The target was the Arm DNA-binding domain-containing protein from Serratia.

Target sequence: MTDKPAGKPLSSKASEMMKPTDKNKADTGENRGLRVTCCASSIKTFFYRYTSPVTNKLSLVKIGSFPQTSLAMARMKLQERKLIRSEGHCPASELKDEKQRLLEESQKPKAAVLTVEGLVV

Starting nanobody, numbered sequentially rather than by an antibody scheme: QVQLVESGGGSAQPGGSLRLSCAVSGSSFNIFDAGWFRQAPGKQRELVARIDLFLGTTNYADSVKGRFTISRDNGWNTVYLQSNSLKPEDSAVYYCNVLLRLLGRDYGEEYWGQGTQVTVSS

Predicted starting complex, target first:
Amino acid sequence: MTDKPAGKPLSSKASEMMKPTDKNKADTGENRGLRVTCCASSIKTFFYRYTSPVTNKLSLVKIGSFPQTSLAMARMKLQERKLIRSEGHCPASELKDEKQRLLEESQKPKAAVLTVEGLVV
Amino acid sequence: QVQLVESGGGSAQPGGSLRLSCAVSGSSFNIFDAGWFRQAPGKQRELVARIDLFLGTTNYADSVKGRFTISRDNGWNTVYLQSNSLKPEDSAVYYCNVLLRLLGRDYGEEYWGQGTQVTVSS
Repeated sequence: MTDKPAGKPLSSKASEMMKPTDKNKADTGENRGLRVTCCASSIKTFFYRYTSPVTNKLSLVKIGSFPQTSLAMARMKLQERKLIRSEGHCPASELKDEKQRLLEESQKPKAAVLTVEGLVV
Repeated sequence: QVQLVESGGGSAQPGGSLRLSCAVSGSSFNIFDAGWFRQAPGKQRELVARIDLFLGTTNYADSVKGRFTISRDNGWNTVYLQSNSLKPEDSAVYYCNVLLRLLGRDYGEEYWGQGTQVTVSS
């Protein structure tokens, strides 16, 4: 029952050299919930899959893409999102709401653009 | 821009089988999870089966364990529910559910099918 999910953790080589035909991969242990995909253009993207504490439904939020985001960086950002979740917030909903606010502000003449540092909770 | 097309519902005799299918189409996306839920009249919608498409791990309701199998067709984004040894209590509207991310978005969303009726004679 537990033997399958206790597979090997992600490796930087395997994740960052992933091809579009490769099986999608998931991390293990304390990095459980970290997922990596490779699209047709060979861009590798990391996601956090979790149960939202707000809706109690499965949710998914992007962490970043290689090479801008390495596996090590993805793991650090994953832990930051896990902290948000542990505080009772939904990382995906917060990201979605923030993008909507920035879009609405960009449609205003000379509107000030909120930065991520200005909205950290 | 995402469409879920369900098929394979209908009538069956007790002990019979049905194979439900859910084809996911539309713009470019990544599917992370897929599942089947069902709702009988007067009852709450319940999870029947779910598959984590990255790990391949599955979850089943106790009432269908050993009789139902969830699977997928790699490359066509189709999810199946093979429903064997059907009982009258399996009669319900069955709904496909997926967690997917549209390419270019930073979050995933759930999508639901419109439902397909399964009726098992008593």

All structures and binding changes described here were computed predictions, not lab measurements.

The first candidate carried R101→A in the binder's CDR3, where the arginine had rested against the target's F47. Introduced into this binder, the replacement was a large improvement for predicted binding. A101 still reached F47, and two contacts appeared elsewhere: binder N30 against target T37, and binder L103 against target C39. Binder E110 stopped packing against target K57. A methyl group was apparently enough beside F47, and removing a long, positive side chain from an already basic surface may have let the neighbouring loops settle. This candidate became the template, the design on which further replacements were made.

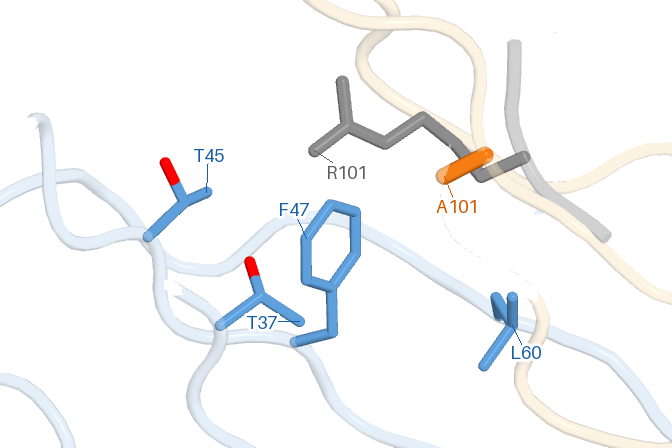
R101→A beside target T37, T45, F47 and L60, with the old side chain in gray, the new one in orange and target residues in blue. Each close-up shows one of several predicted models, with close polar atoms joined by dashes; the discussion ignores those that don't recur across predictions.

Next came R50→H in CDR2, at an arginine that lay against target L58. Introducing it into the binder sharply lowered its predicted affinity for the target. No reliable bound arrangement emerged, so there were no new contacts to inspect. Histidine may have been too short to cover L58 or to support nearby binder side chains. The template kept R50.

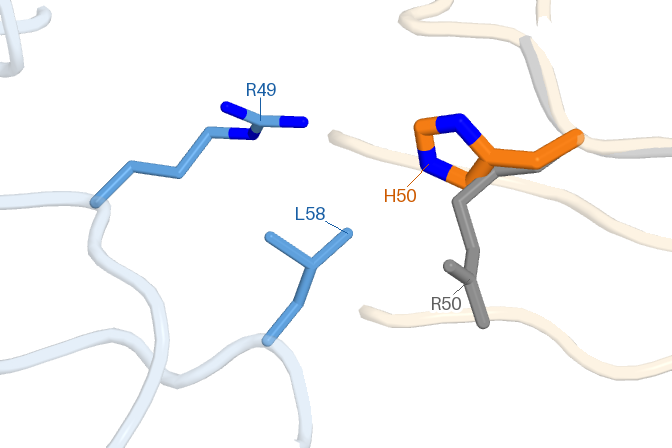
R50→H near target R49 and L58, with the variant superimposed on the template's pose.

The third candidate combined F54→Y in CDR2 with L103→F and E109→D in CDR3. F54 had touched the target's N24, K25, R35 and T37, L103 had met its C39, and E109 had formed a salt bridge with its K96. Together, the replacements were a predicted gain for binding.

Y54 lay along target N24, K25 and A26, F103 reached I43 as well as C39, and the shorter D109 only grazed K96. Binder I31 and G75 gained backbone hydrogen bonds to target N24 and K23, respectively, and binder F32 also picked up N24. Closer engagement of the K23 to A26 stretch and broader hydrophobic cover from F103 plausibly outweighed the lost salt bridge, although no single replacement could be credited. All three joined A101 in the template.

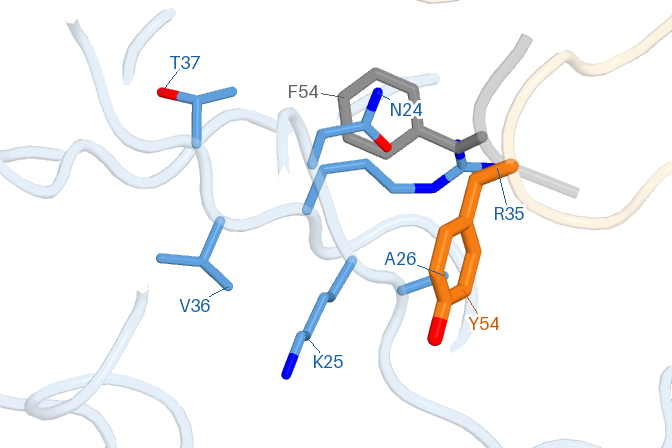
F54→Y with target N24, K25, A26, R35 and T37.

F32→V changed a CDR1 residue whose ring touched the target's N24, R35, T37, F47 and L60. The modelled interaction between the target and this variant suffered badly. Valine held on to L60 alone, while binder N30 came away from target T37 and binder R50 from target L58. Hydrophobicity by itself seemed insufficient, probably because a small branched side chain could not span the target's strands as the ring had. F32 stayed.

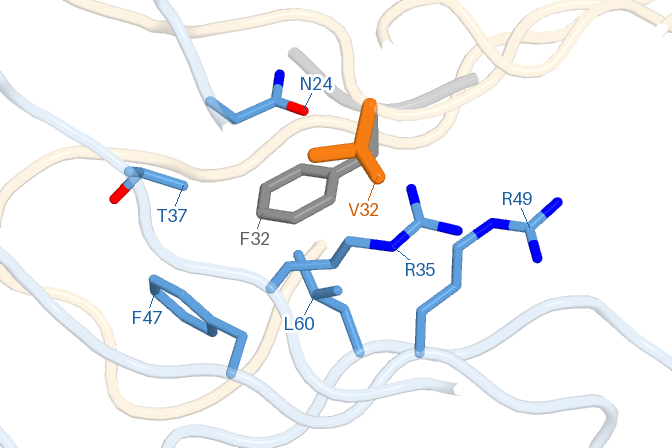
F32→V among target N24, R35, T37, F47 and L60.

With Y54→S, the change fell on the CDR2 tyrosine lying along target N24, K25 and A26. By the prediction, it probably left the binder holding the target far less tightly. The nanobody docked differently, with S54 making only glancing contact with K99 on a target helix. Serine retained a hydroxyl but had no ring, which suggested that the bulk of Y54 helped keep CDR2 in place. The template was unchanged.

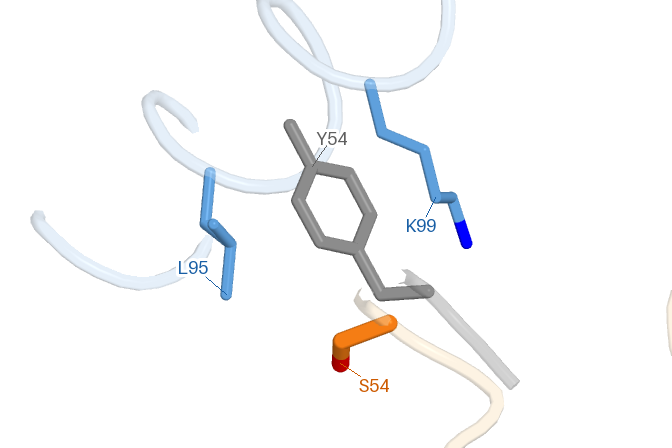
Y54→S near target L95 and K99, with the template superimposed on the variant's pose.

Also in CDR2, D52→G replaced an aspartate that formed salt bridges with target R35 and R49. In this binder, it was a major setback for computed binding, and the nanobody could not be placed with any certainty. The likely cost was leaving two arginines without their shared counter-charge, although glycine could also have loosened the loop. D52 was retained.

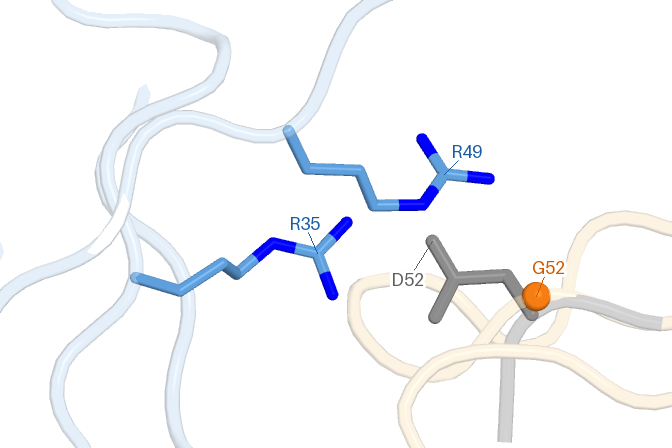
D52→G beside target R35 and R49, with the variant overlaid on the template's pose.

Another candidate brought together L55→V in CDR2 and A101→G and R105→S in CDR3. L55 had sat against target P5 and A26, A101 against F47, and R105 had only brushed F47 and K62. Introducing the three greatly lowered the binder's expected affinity.

Each new residue made only marginal contact with the target: V55 with A6 and R35, G101 with L60, and S105 with K62. The hydrogen bond from binder G75 to target K23 disappeared, as did the salt bridge from binder D106 to target K62. Shrinking three side chains at once probably left the interface underpacked, but their shares could not be separated. None was carried forward.

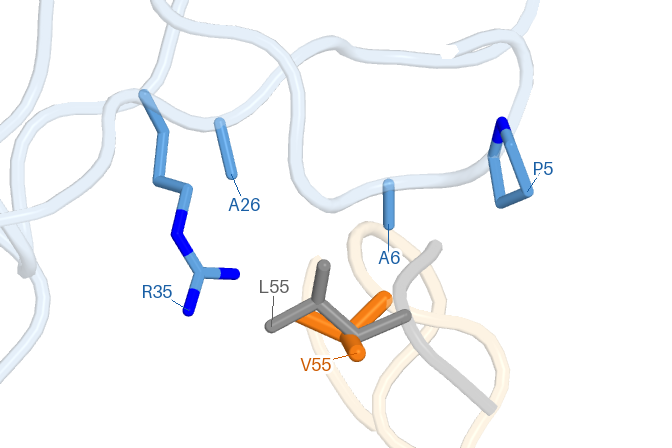
L55→V with target P5, A6, A26 and R35.

L99→Q put an amide in place of the CDR3 leucine that nestled against target L58 and L60. It was a heavy loss for predicted binding, and no dependable complex was obtained. Glutamine is not far from leucine in size, so a reasonable inference was that a polar group sat poorly against two target leucines. The template kept L99.

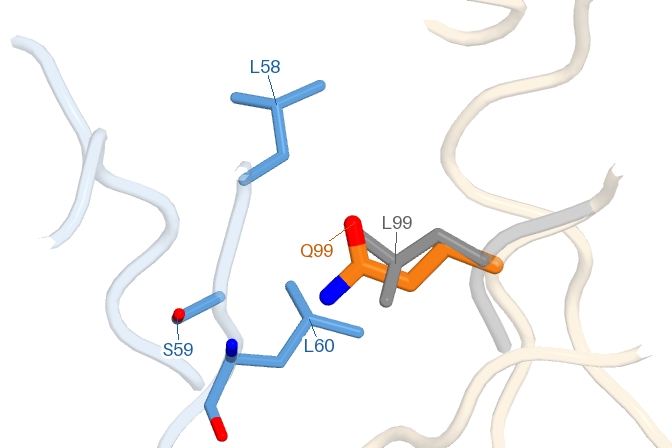
L99→Q next to target L58, S59 and L60, with the variant placed in the template's pose.

Further along CDR3, G108→V altered a glycine whose backbone hydrogen-bonded to that of target L60. The computed interaction with this variant suffered severely. The binder took up another orientation, in which V108 lay against target T37 and F47. Glycine probably allowed the close approach or backbone shape needed for pairing with the target strand, and valine's new packing did not compensate. G108 remained.

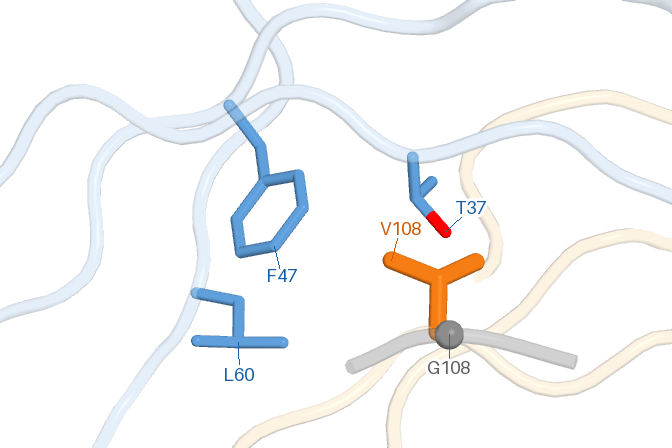
G108→V with target T37, F47 and L60, the template overlaid on the variant's pose.

Y54→L in CDR2 was then tried with L99→I and D109→F in CDR3. On the target, Y54 had covered N24 to A26, L99 had met L58 and L60, and D109 had skimmed K96. The set was predicted to leave the binder gripping the target less tightly.

L54 kept the tyrosine's partners and added R35, I99 still touched both leucines, and F109 found no consistent partner. Binder I31 lost its hydrogen bond to target N24, and binder R50 its contact with L58. The aliphatic substitutes seemed to preserve local packing, which may explain why the drop was smaller than with serine at 54 or glutamine at 99. Which replacement caused it was unresolved, and the template stood.

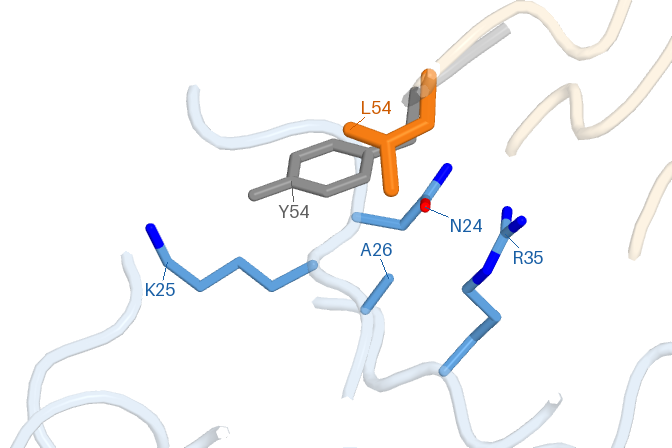
Y54→L against target N24, K25, A26 and R35.

F32→Y added a hydroxyl to the CDR1 ring that sat among target N24, R35, T37, F47 and L60. Introduced into the template, it was a large setback for modelled binding. The docking changed, with Y32 touching target F47 and K62 and hydrogen-bonding to the backbone of L60. The original site presumably had neither room nor a suitable partner for the hydroxyl. Taken with the valine result, this pointed to a close fit around phenylalanine, which was kept.

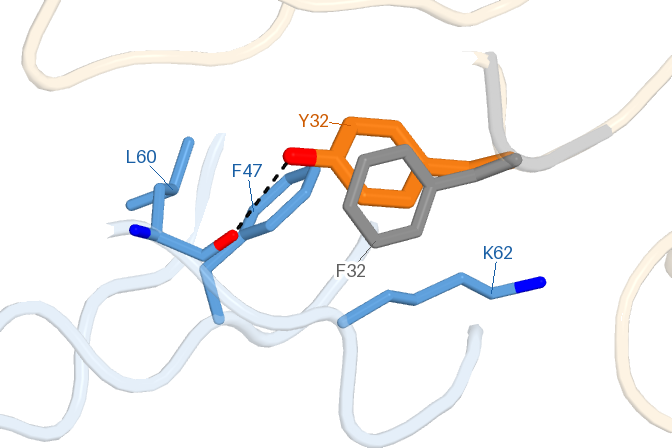
F32→Y with target F47, L60 and K62, the template superimposed on the variant's pose.

R105→E reversed the charge of a CDR3 residue that had only light contact with target F47 and K62. Introducing it lowered the binder's predicted affinity. E105 formed a salt bridge with target K99, but binder D106 lost its own bridge to that lysine. The adjacent acids may simply have competed for one partner, adding repulsion within the loop without adding an ion pair. R105 stayed in the template.

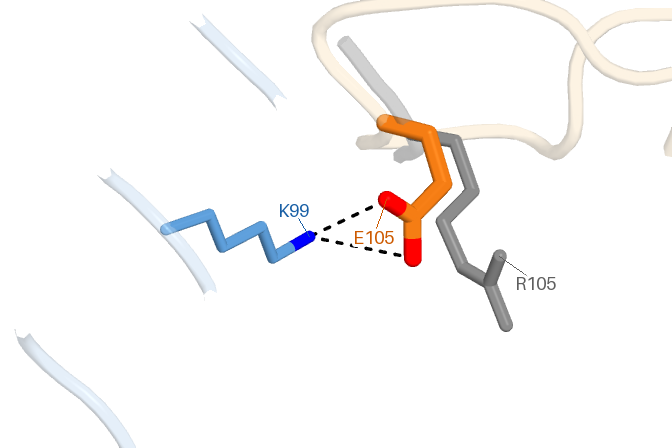
R105→E and target K99.

The next candidate carried Y54→F and L55→G in CDR2 with A101→T in CDR3. Y54 had lain along target N24 to A26, L55 against P5 and A26, and A101 against F47. The combination was a large loss for computed binding.

F54 returned to its starting partners, N24, K25, R35 and T37, while G55 had no lasting contact and T101 touched F47 and L60. Binder I31 and F32 let go of target N24, and binder G75 of K23. Those contacts had arrived in the candidate that introduced Y54, hinting that tyrosine helped organise this edge. Losing the leucine or enlarging residue 101 could have mattered as much. All three were dropped.

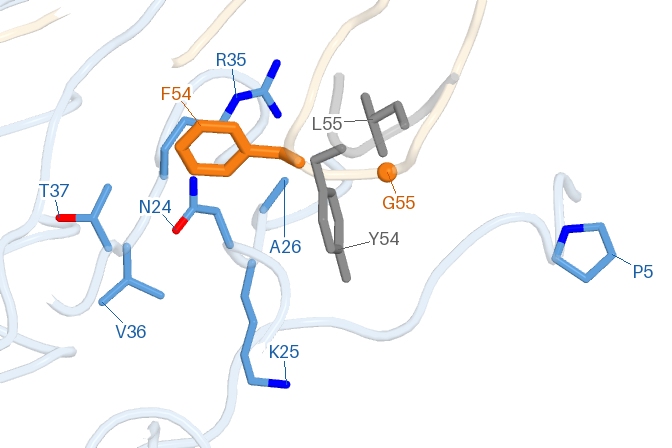
Y54→F and L55→G with target P5, N24, K25, A26, R35 and T37.

F32→Q exchanged the CDR1 ring contacting target N24, R35, T37, F47 and L60 for a flexible amide. In the prediction, this left the binder attached much less tightly, with no trustworthy placement on the target. Like the other replacements here, it fitted a need for a flat, nonpolar side chain of phenylalanine's size. The template did not change.

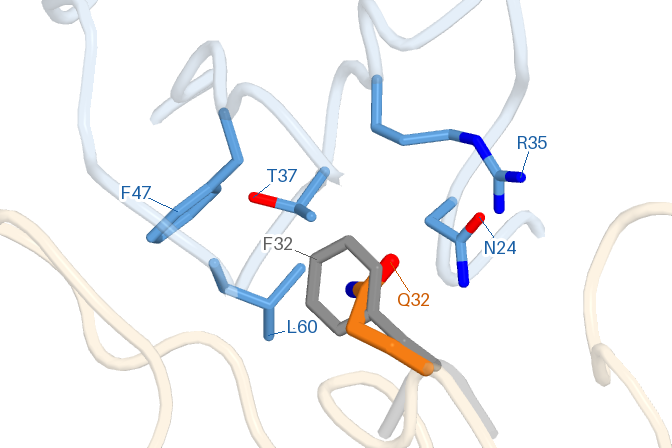
F32→Q among target N24, R35, T37, F47 and L60, with the variant overlaid on the template's pose.

L99→H placed an imidazole at the CDR3 position that touched target L58 and L60. In this binder, it was a severe setback for expected binding. The nanobody shifted, H99 reached only L58, and binder R50 lost its own contact with that leucine. As with glutamine, a more polar side chain seemed a poor match for this patch, whereas isoleucine had at least preserved both contacts. L99 was kept.

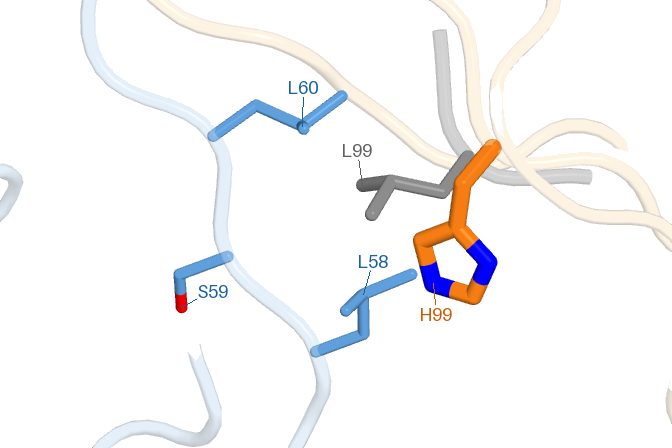
L99→H beside target L58, S59 and L60.

The best design overall was therefore the third candidate, carrying R101→A, F54→Y, L103→F and E109→D. It was predicted to bind far better than the starting nanobody, and its interface was modelled with confidence.

Final sequence: QVQLVESGGGSAQPGGSLRLSCAVSGSSFNIFDAGWFRQAPGKQRELVARIDLYLGTTNYADSVKGRFTISRDNGWNTVYLQSNSLKPEDSAVYYCNVLLALFGRDYGDEYWGQGTQVTVSS

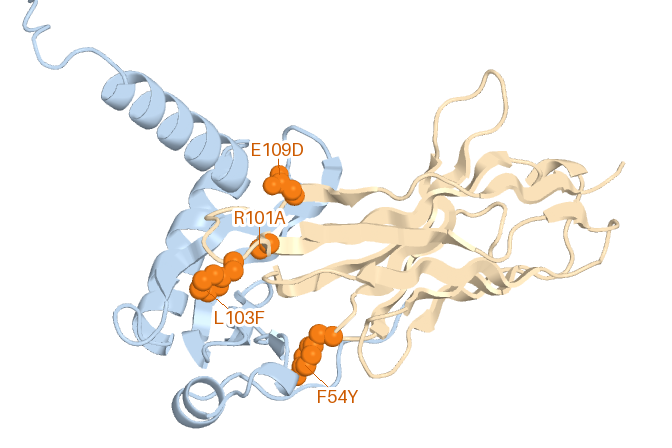
The final complex, with the target in pale blue, the binder in pale orange and the side chains that differ from the start as orange spheres.

Against this target, the predictions favored a nonpolar centre over its F47, L58 and L60. On the binder, that meant phenylalanine at 32, leucine at 99 and alanine at 101, the only replacement that helped when made alone. Around that centre they favored acids facing the target's basic residues: D52 with R35 and R49 and, though never varied, D33 with R49, D106 with K62 and K99, and E110 with K57. They also favored keeping binder R50 against target L58, and glycine at 108 for backbone pairing with L60. At the edges, the best design used a bulky Y54 and L55 along target N24 to A26 and F103 over C39 and I43, although that evidence came mostly from combined replacements.

The predictions argued against shrinking or adding a hydroxyl to binder F32, putting polar residues at 99, trimming the CDR2 side chains, or placing valine at 108. Even on this basic surface, they did not favor an extra acid at 105, where the lysine it reached already had a partner.